Client: The target is a bacterial 4a-hydroxytetrahydrobiopterin dehydratase, with this sequence: MWAEDNGKLKKTFEFKDFQEAFGFMTRIAFIAEAHNHHPNWSNVYNKVFIELTTHDAGNTVTEKDRKLAQAIDNI

The starting antibody Fv, numbered sequentially along each chain, is: VH: EVQLVQSGAEVKKPGSSVKVSCKASGGSFRDATVSWVRQAPGQGLEWMGGILPIFDATNYAQKFQGRVTITADESTSTAYMELSSLRSEDTAVYYCARDPRTDDNDSYSWGQGTLVTVSS VL: NFMLTQPHSVSESPGKTVTISCTRSSGNIGKHNVYWYQQRPGSAPTTVIYRDDKRPSGVPDRFSGSIDSSSNSASLTISGLKTEDEADYYCQSYDGNVAEEVFGGGTKLTVL

Backbone model:
């Protein structure tokens, strides 16, 4: 479940190892480009932290964020 | 070897809050997840949430969402867990645990536990 | 959401081998790391297995962990049982759907 906090959708994903985490991020990169909407994200080893917000809507959560979040969850 | 030392036992009234500290020493703090796990008397282990300090990335169990706040202070290598609106069923031993989640052979470390008793 | 189911108790004689199971109710146990913790009465847990089958420094090699994808379960095996192994044992894994850590219900090991 994505947590909505301070104008952002946030979620942490955990994988078995770095290779799985990086593969996940790579899949997101293609999806994000197709949506023309990109995450702010970080990775340490097997964890990926993702924040989604819409900057040109005043750093708030919009349907663009929700659609990308849903697409990420369907990976 | 990383050691986790927690704050002392607390007795609280229903409706109040408690804040437990967990100080890490002997290893890197900012890039390891600190989890909070509780154990009610005679019960099993229950995960409450955790924090990855380098990104200030928190994650909470749905059961505790809205009542628990987990924070970290990198300057003192200390994590905190605050549980609000305490009830008698919150009586438990509260543990912090550190999982480096890195490529090294570092092991998962546990704090000694903090007994929180909620009674009238 | 899923559960991790462990037998409530197991027992075996000193010198023998015991296996404690940890069955995941839904999803694939092989997708996330499994951890095993030992808790002696009155003490904090300690880690005996991390990342499915790895032992922290100081844990005897008679402790081993394994994953069985066909039964969707993890196992902790303790060979050469000693009376000091008498404790509660918990498995733990990650729920990727809700981003939560999940503990098994625990298994009391008695060494008779």
């Amino acid at each position: 479940m994505w947590a909505e906090d301070n104008g952002k959708l946030k979620k942490t994903f955990e994988f078995k190892d770095f290779q799985e985490a990086f593969g996940f991020m790579t899949r997101i990169a293609f999806i994000a480009e197709a949506h023309n909407h990109h995450p702010n994200w970080s990775n340490v080893y097997n964890k990926v932290f993702i924040e989604l917000t819409t900057h040109d809507a005043g750093n708030t959560v919009t349907e663009k964020d929700r659609k990308l979040a849903q697409a990420i969850d369907n990976i | 070897e990383v050691q986790l030392v927690q704050s002392g036992a607390e007795v609280k009234k229903p409706g109040s809050s408690v804040k437990v500290s967990c100080k890490a020493s002997g290893g890197s703090f900012r890039d390891a997840t600190v989890s909070w796990v509780r154990q009610a008397p005679g019960q099993g282990l229950e995960w409450m949430g955790g924090i990855l300090p380098i990104f200030d990335a928190t994650n909470y169990a749905q059961k505790f969402q809205g009542r628990v706040t987990i924070t970290a202070d990198e300057s003192t290598s200390t994590a905190y867990m605050e549980l609000s609106s305490l009830r008698s069923e919150d009586t438990a031993v509260y543990y912090c645990a550190r999982d480096p989640r890195t490529d090294d052979n570092d092991s998962y470390s546990w704090g000694q536990g903090t007994l929180v008793t909620v009674s009238s | 959401n899923f559960m991790l189911t462990q037998p409530h108790s197991v027992s075996e004689s000193p010198g023998k081998t015991v296996t404690i199971s940890c069955t995941r109710s839904s999803g694939n146990i092989g997708k996330h790391n499994v951890y095993w913790y030992q808790q002696r009465p009155g003490s904090a847990p300690t880690t005996v297995i991390y990342r499915d089958d790895k032992r922290p420094s100081g844990v005897p090699d008679r402790f081993s962990g394994s994953i069985d994808s066909s039964s969707n379960s993890a196992s902790l095996t303790i060979s050469g049982l000693k009376t000091e192994d008498e404790a509660d044992y918990y498995c733990q894994s990650y729920d990727g759907n809700v981003a939560e850590e999940v503990f098994g219900g625990g298994t009391k090991l008695t060494v008779l």

Consultant: None of these binders has been made or assayed, so every structure and binding effect here is a prediction.

Client: What comes of the first round, heavy-chain T33A and F55M with light-chain E101K?

Consultant: The predicted effect is neutral, so the starting Fv remains the working design. Heavy-chain M55 keeps the phenylalanine's contacts with target S42 and V44 and adds F49, while A33, like the threonine, only grazes target K47. The light-chain lysine removes a negative charge near target E14, with no net benefit from the set.

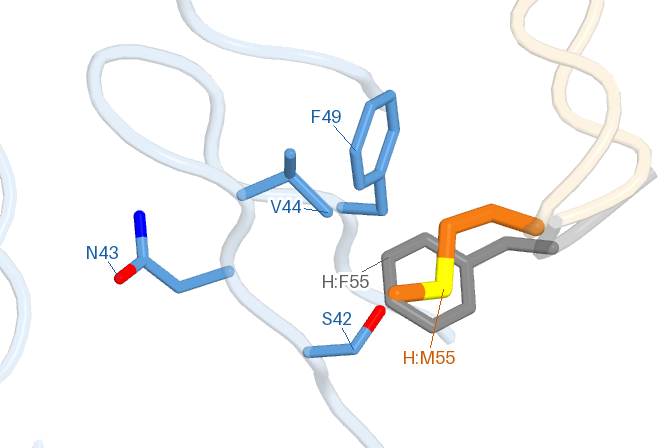
Heavy-chain F55M is shown with the old side chain gray, the new one orange, and target S42, V44 and F49 blue. The close-ups each come from a single predicted structure, whose polar contacts are dashed; a bond that most other predictions lack is treated as absent in the text.

Client: What about heavy-chain V34F and R101Q with light-chain E101T?

Consultant: Again the predicted effect is neutral, and the edits are dropped. Beforehand, heavy-chain V34 has no stable contact, heavy-chain R101 brushes target Y45, and light-chain E101 lies near target E14. The variant cannot be placed reliably, so its contacts are unknown.

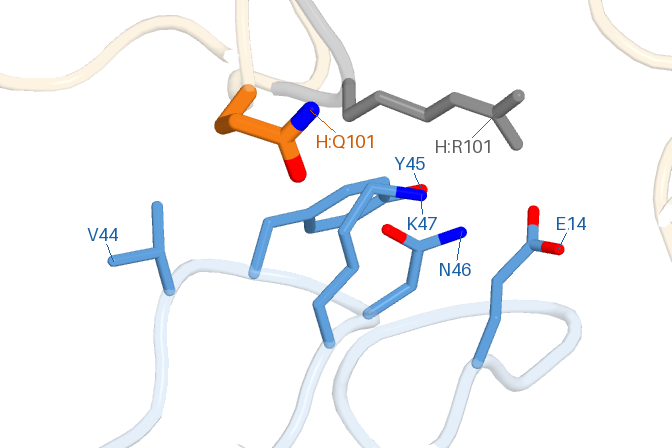
Heavy-chain R101Q is shown with target V44, Y45 and K47.

Client: And heavy-chain L52K alone?

Consultant: That edit has a negative predicted effect, so leucine stays. It rests against target V44, and putting a charge beside that nonpolar side chain is plausibly costly, though there is no dependable model of where the lysine goes.

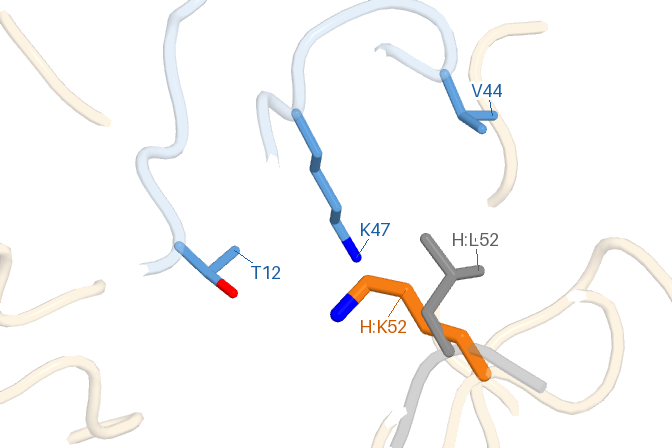
Heavy-chain L52K appears beside target T12, V44 and K47.

Client: How does heavy-chain A57I fare?

Consultant: The prediction is negative, and alanine is retained. Its methyl group in CDR-H2 sits against target F49. A branched side chain may not fit there, but the variant's placement is too uncertain to confirm crowding.

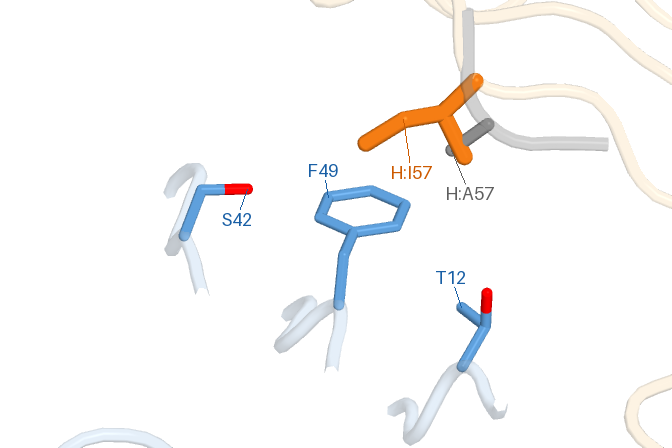
Target T12, S42 and F49 are drawn with heavy-chain A57I.

Client: What happens with heavy-chain D31T plus light-chain N33T and Y94F?

Consultant: Their predicted effect is negative, and none is kept. Light-chain N33 and Y94 hydrogen-bond to the target backbone at K16 and T12 respectively, while heavy-chain D31 hardly reaches target V44. Phenylalanine lacks the hydroxyl and threonine is shorter than asparagine, so lost bonds are a reasonable guess, without a trustworthy structure to check.

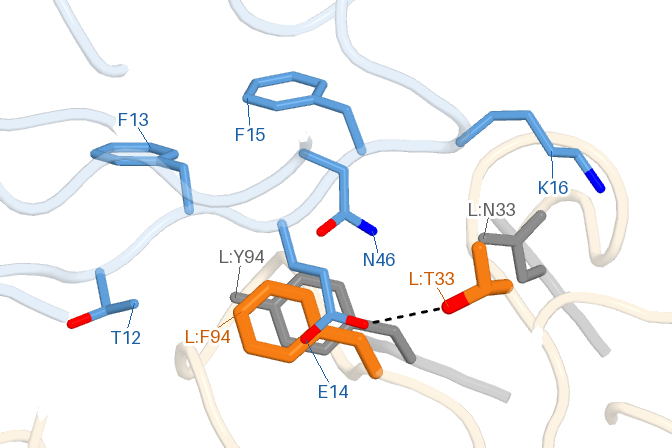
Light-chain N33T and Y94F are shown with target T12, E14 and K16.

Client: What about heavy-chain T58A and R101F?

Consultant: The predicted effect is positive, and both enter the working design. Where the CDR-H3 arginine only skims target Y45, phenylalanine lies against target V44, a good match of nonpolar surfaces. Heavy-chain position 58 has no lasting contact either way, so the ring is the likelier cause, although this round does not separate them.

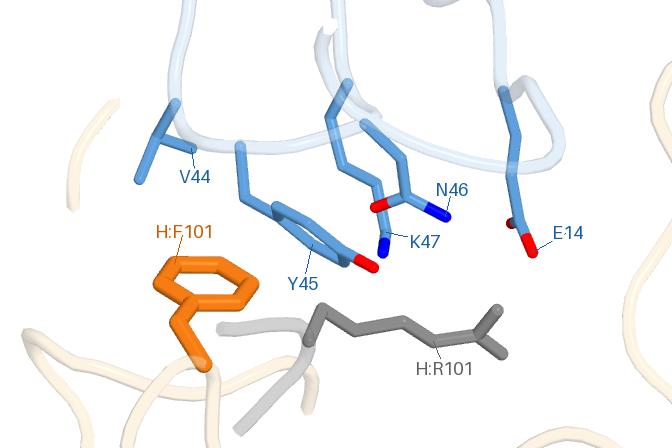
Heavy-chain R101F appears with target V44, Y45 and K47.

Client: On that background, what do heavy-chain L52F and light-chain R51Y do?

Consultant: They make little predicted difference and are set aside. Heavy-chain L52 now contacts target K47, and phenylalanine extends that to T12 and E14. The light-chain tyrosine meets target Y45 as the arginine does. Heavy-chain D103 gains a hydrogen bond to target Y45 while light-chain H32 loses one to target K16, so the changes may cancel.

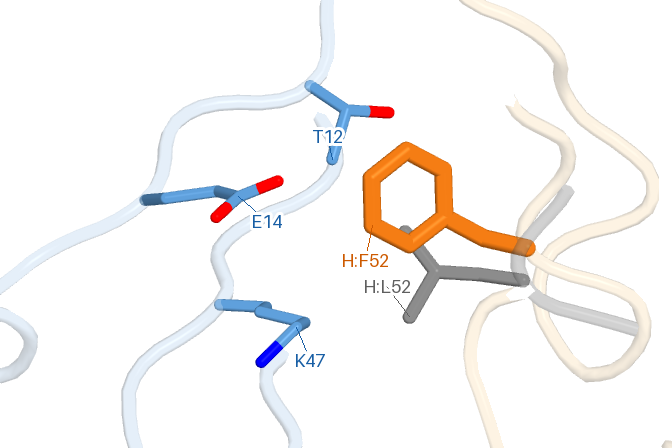
Heavy-chain L52F is drawn beside target T12, E14 and K47.

Client: And heavy-chain T33V and F55W with light-chain R51S?

Consultant: This round comes out negative in the prediction, so the working design stands. Heavy-chain V33 leans on target K47. The tryptophan hydrogen-bonds to target S42 and reaches K47 and V48, but gives up N43 and V44. The light-chain serine loses target Y45, and light-chain H32 loses its bond to target K16. Those losses may outweigh the gains.

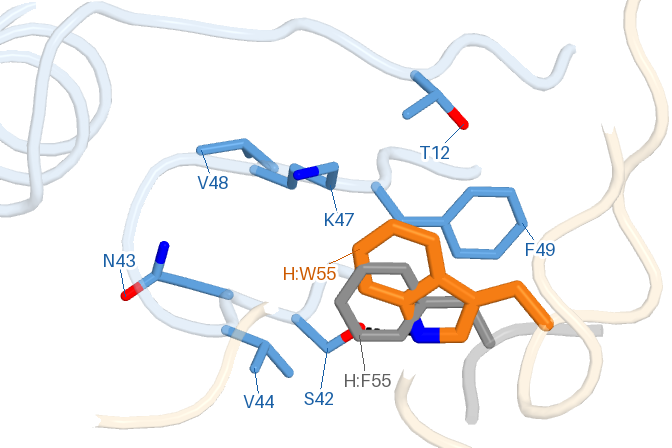
Heavy-chain F55W is shown with target S42, V44, K47 and F49.

Client: What of light-chain G96Q, N97S and V98L?

Consultant: Together they have a positive predicted effect and are carried forward. None of the old CDR-L3 residues holds a steady contact. Now light-chain Q96 lies against target F13 and bonds to the backbone of target E14, S97 pairs backbone to backbone with target M1, and L98 just brushes that residue. Light-chain H32 also gains a bond to the target's E14 backbone. Engaging this strand probably helps, but no edit is isolated.

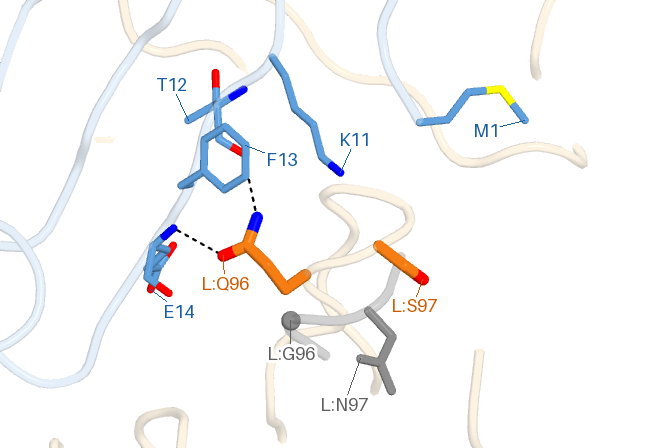
Light-chain G96Q and N97S appear with target M1, F13 and E14.

Client: How does light-chain S97D compare?

Consultant: Its predicted effect is neutral, so serine stays. Aspartate makes the same main-chain hydrogen bond with target M1, which needs no particular side chain.

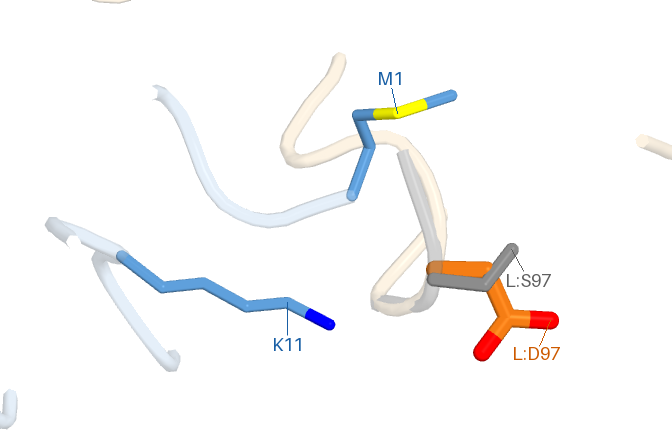
Light-chain S97D is drawn near target M1 and K11.

Client: And light-chain S97M?

Consultant: The prediction is again essentially unchanged, and serine is kept. The bond to target M1 persists with small, acidic or nonpolar residues, suggesting that this position contributes through its backbone.

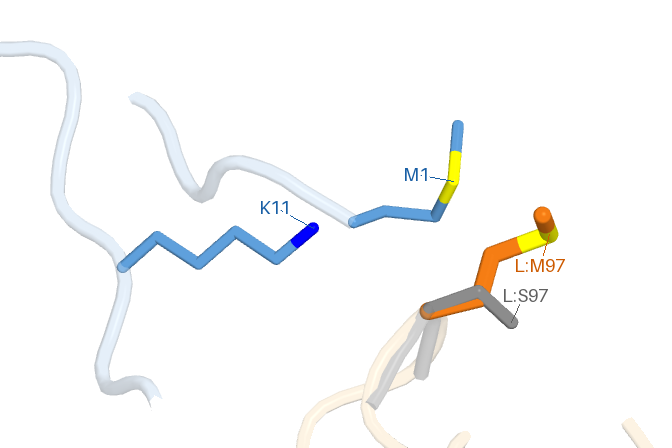
Target M1 and K11 are shown with light-chain S97M.

Client: What follows from heavy-chain T33D and D99R with light-chain A99S?

Consultant: A positive effect is predicted, and all three join the working design. Heavy-chain D33 turns a glancing contact with target K47 into a salt bridge, and R99 forms one with target E14 from a previously idle position. Each also sits near a like charge, but the pair appears to complement the target's neighboring acid and base. Light-chain S99 bonds to the backbone of target T12, which alanine scarcely reaches, and may share the credit.

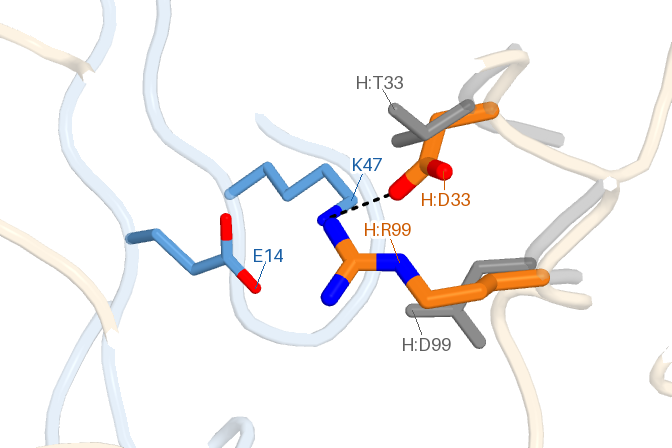
Heavy-chain T33D and D99R are shown with target E14 and K47.

Client: How about heavy-chain F101R with light-chain Q96N and S99V?

Consultant: The predicted effect is strongly negative, and the edits are discarded. The arginine keeps target V44 but loses the ring's contact with K47. Light-chain N96 preserves the glutamine's contacts, and both it and V99 reach target K11. However, target T12 loses hydrogen bonds from light-chain positions 99 and 94 and heavy-chain N59, which may explain much of the drop.

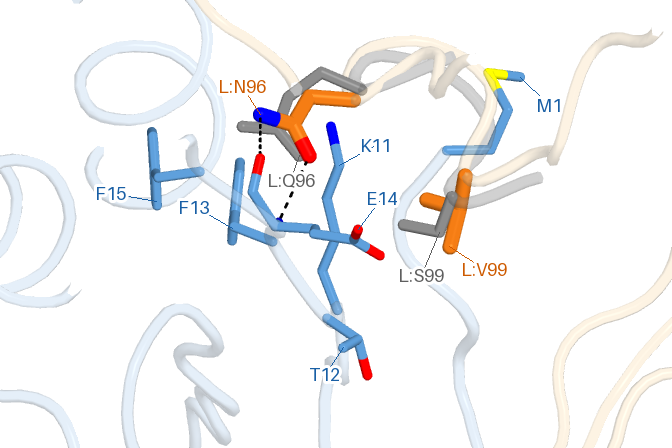
Light-chain Q96N and S99V appear with target K11, T12, F13 and E14.

Client: And heavy-chain F101R with light-chain S99F?

Consultant: This too is strongly negative in the prediction and is not adopted. No reliable arrangement emerges, but the edits remove the ring against target V44 and K47 and the hydroxyl beside T12. Both rounds with F101R also replace that serine, so the blame cannot be divided.

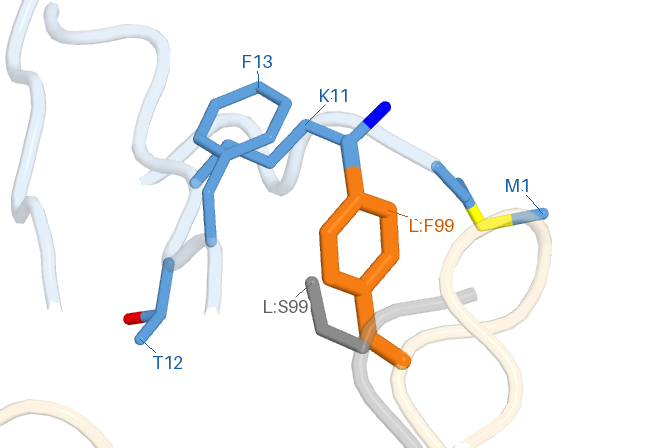
Light-chain S99F is drawn with target K11, T12 and F13.

Client: What does heavy-chain L52I do?

Consultant: Its predicted effect is positive, and the working design takes it up. Isoleucine contacts target K47 just as leucine does, so the difference seems indirect. Heavy-chain I54 now meets target V44, heavy-chain T102 meets target Y45, and light-chain E101 is no longer close to target E14. Branching nearer the backbone may settle the surrounding loops.

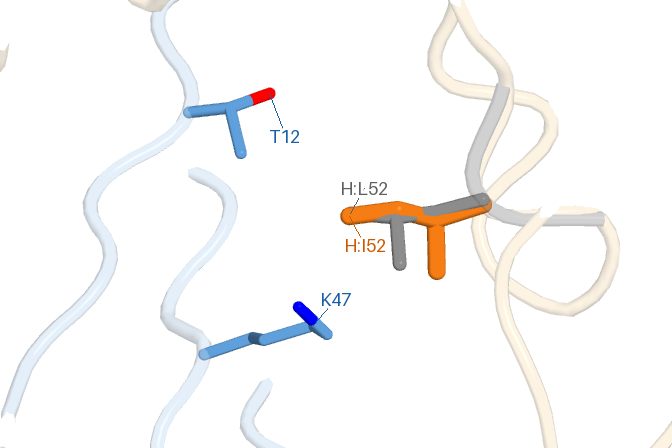
Heavy-chain L52I is shown beside target T12 and K47.

Client: What about heavy-chain I54V and F55L with light-chain N33W?

Consultant: The net predicted effect is neutral, so nothing is carried over. The shorter valine loses target V44, while leucine covers the same residues as phenylalanine. Tryptophan retains the asparagine's packing and backbone bond at target K16. Light-chain H32 loses its hydrogen bonds, perhaps offset by a new one from light-chain G30 to target K16.

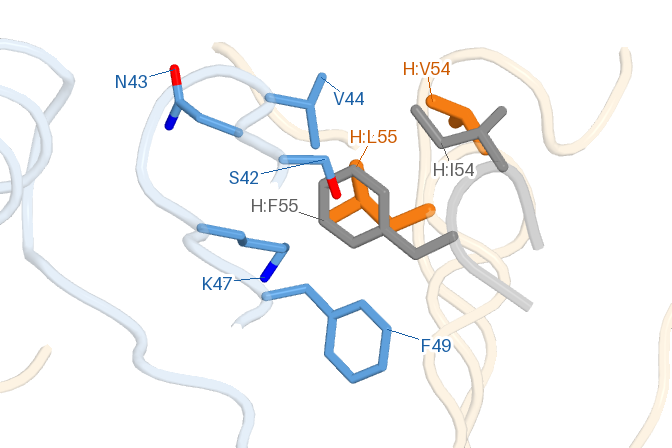
Heavy-chain F55L and I54V appear with target S42, V44 and F49.

Client: How do heavy-chain I52W and light-chain N33D fare?

Consultant: A large negative effect is predicted, and both are rejected. Tryptophan spreads from target K47 onto T12 and E14. The aspartate gains a salt bridge with target K16 but loses the bond to its backbone and lies near the negative target E14. Light-chain H32 and Y94 also lose hydrogen bonds. Bulk, charge or both could be responsible.

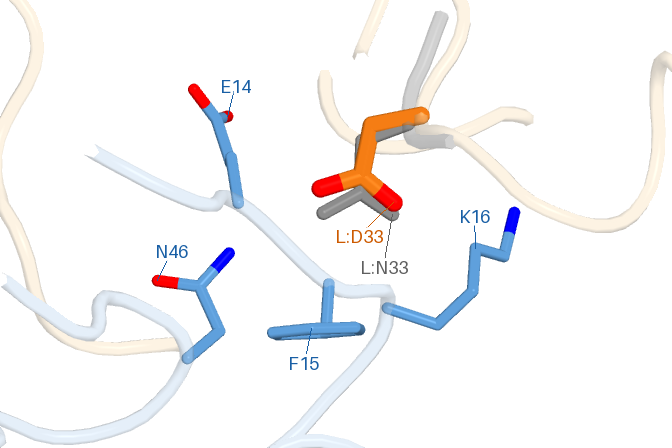
Light-chain N33D is drawn with target E14 and K16.

Client: And light-chain N33D with Q96M?

Consultant: The predicted effect is strongly negative, leaving the working design as it is. Aspartate again trades a backbone bond for a salt bridge at target K16. Methionine touches target F13 and F15 but forfeits the glutamine's bonds to the backbone of target T12 and E14. Both edits remove an amide donor, which the new contacts apparently cannot replace.

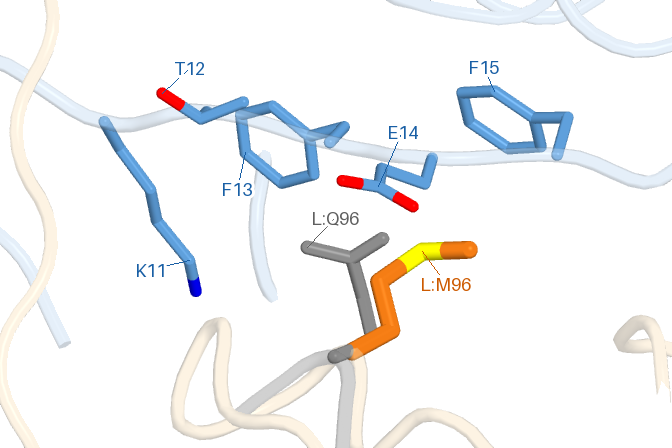
Light-chain Q96M is shown with target T12, F13, E14 and F15.

Client: Which design is best overall?

Consultant: It carries heavy-chain T33D, L52I, T58A, D99R and R101F with light-chain G96Q, N97S, V98L and A99S. Relative to the start, the predicted effect is strongly positive, and the interface is modelled with confidence. Its sequence is: VH: EVQLVQSGAEVKKPGSSVKVSCKASGGSFRDADVSWVRQAPGQGLEWMGGIIPIFDAANYAQKFQGRVTITADESTSTAYMELSSLRSEDTAVYYCARRPFTDDNDSYSWGQGTLVTVSS VL: NFMLTQPHSVSESPGKTVTISCTRSSGNIGKHNVYWYQQRPGSAPTTVIYRDDKRPSGVPDRFSGSIDSSSNSASLTISGLKTEDEADYYCQSYDQSLSEEVFGGGTKLTVL

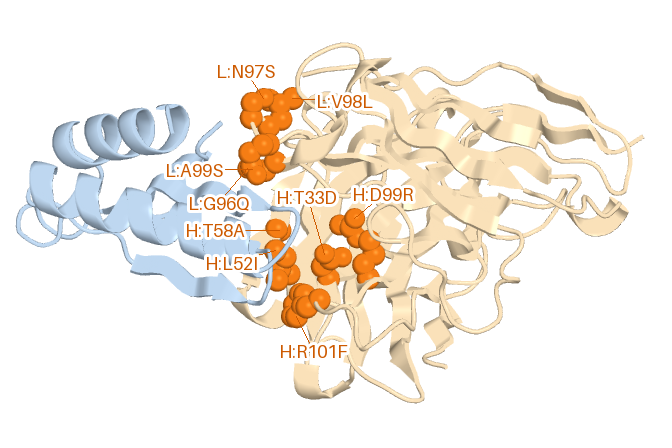
The final complex shows the target in pale blue, the binder in pale orange, and side chains that differ from the start as orange spheres.

Client: So what does this target want from a binder?

Consultant: The predictions favor hydrogen bonds to the target backbone from T12 to K16, supplied by light-chain H32, N33, Y94, Q96 and S99. Side chains that can donate such bonds suit these positions, whereas light-chain 97 tolerates variety. Light-chain D52 pairs with target K16, and a large residue at light-chain 51 covers target Y45.

Around target V44, K47 and F49, they favor nonpolar heavy-chain residues: isoleucine at 52, phenylalanine at 101, small alanine at 57, and phenylalanine at 55, where leucine or methionine seems tolerated. Heavy-chain D33 and R99 appear to suit the target's K47 and E14, although only the aspartate's salt bridge persists in the final model.

They disfavor lysine at heavy-chain 52 and isoleucine at heavy-chain 57. Judging only from combined edits, they also argue against tryptophan at heavy-chain 52 or 55, aspartate at light-chain 33, and nonpolar replacements for the light-chain donors, even when these add packing or a salt bridge.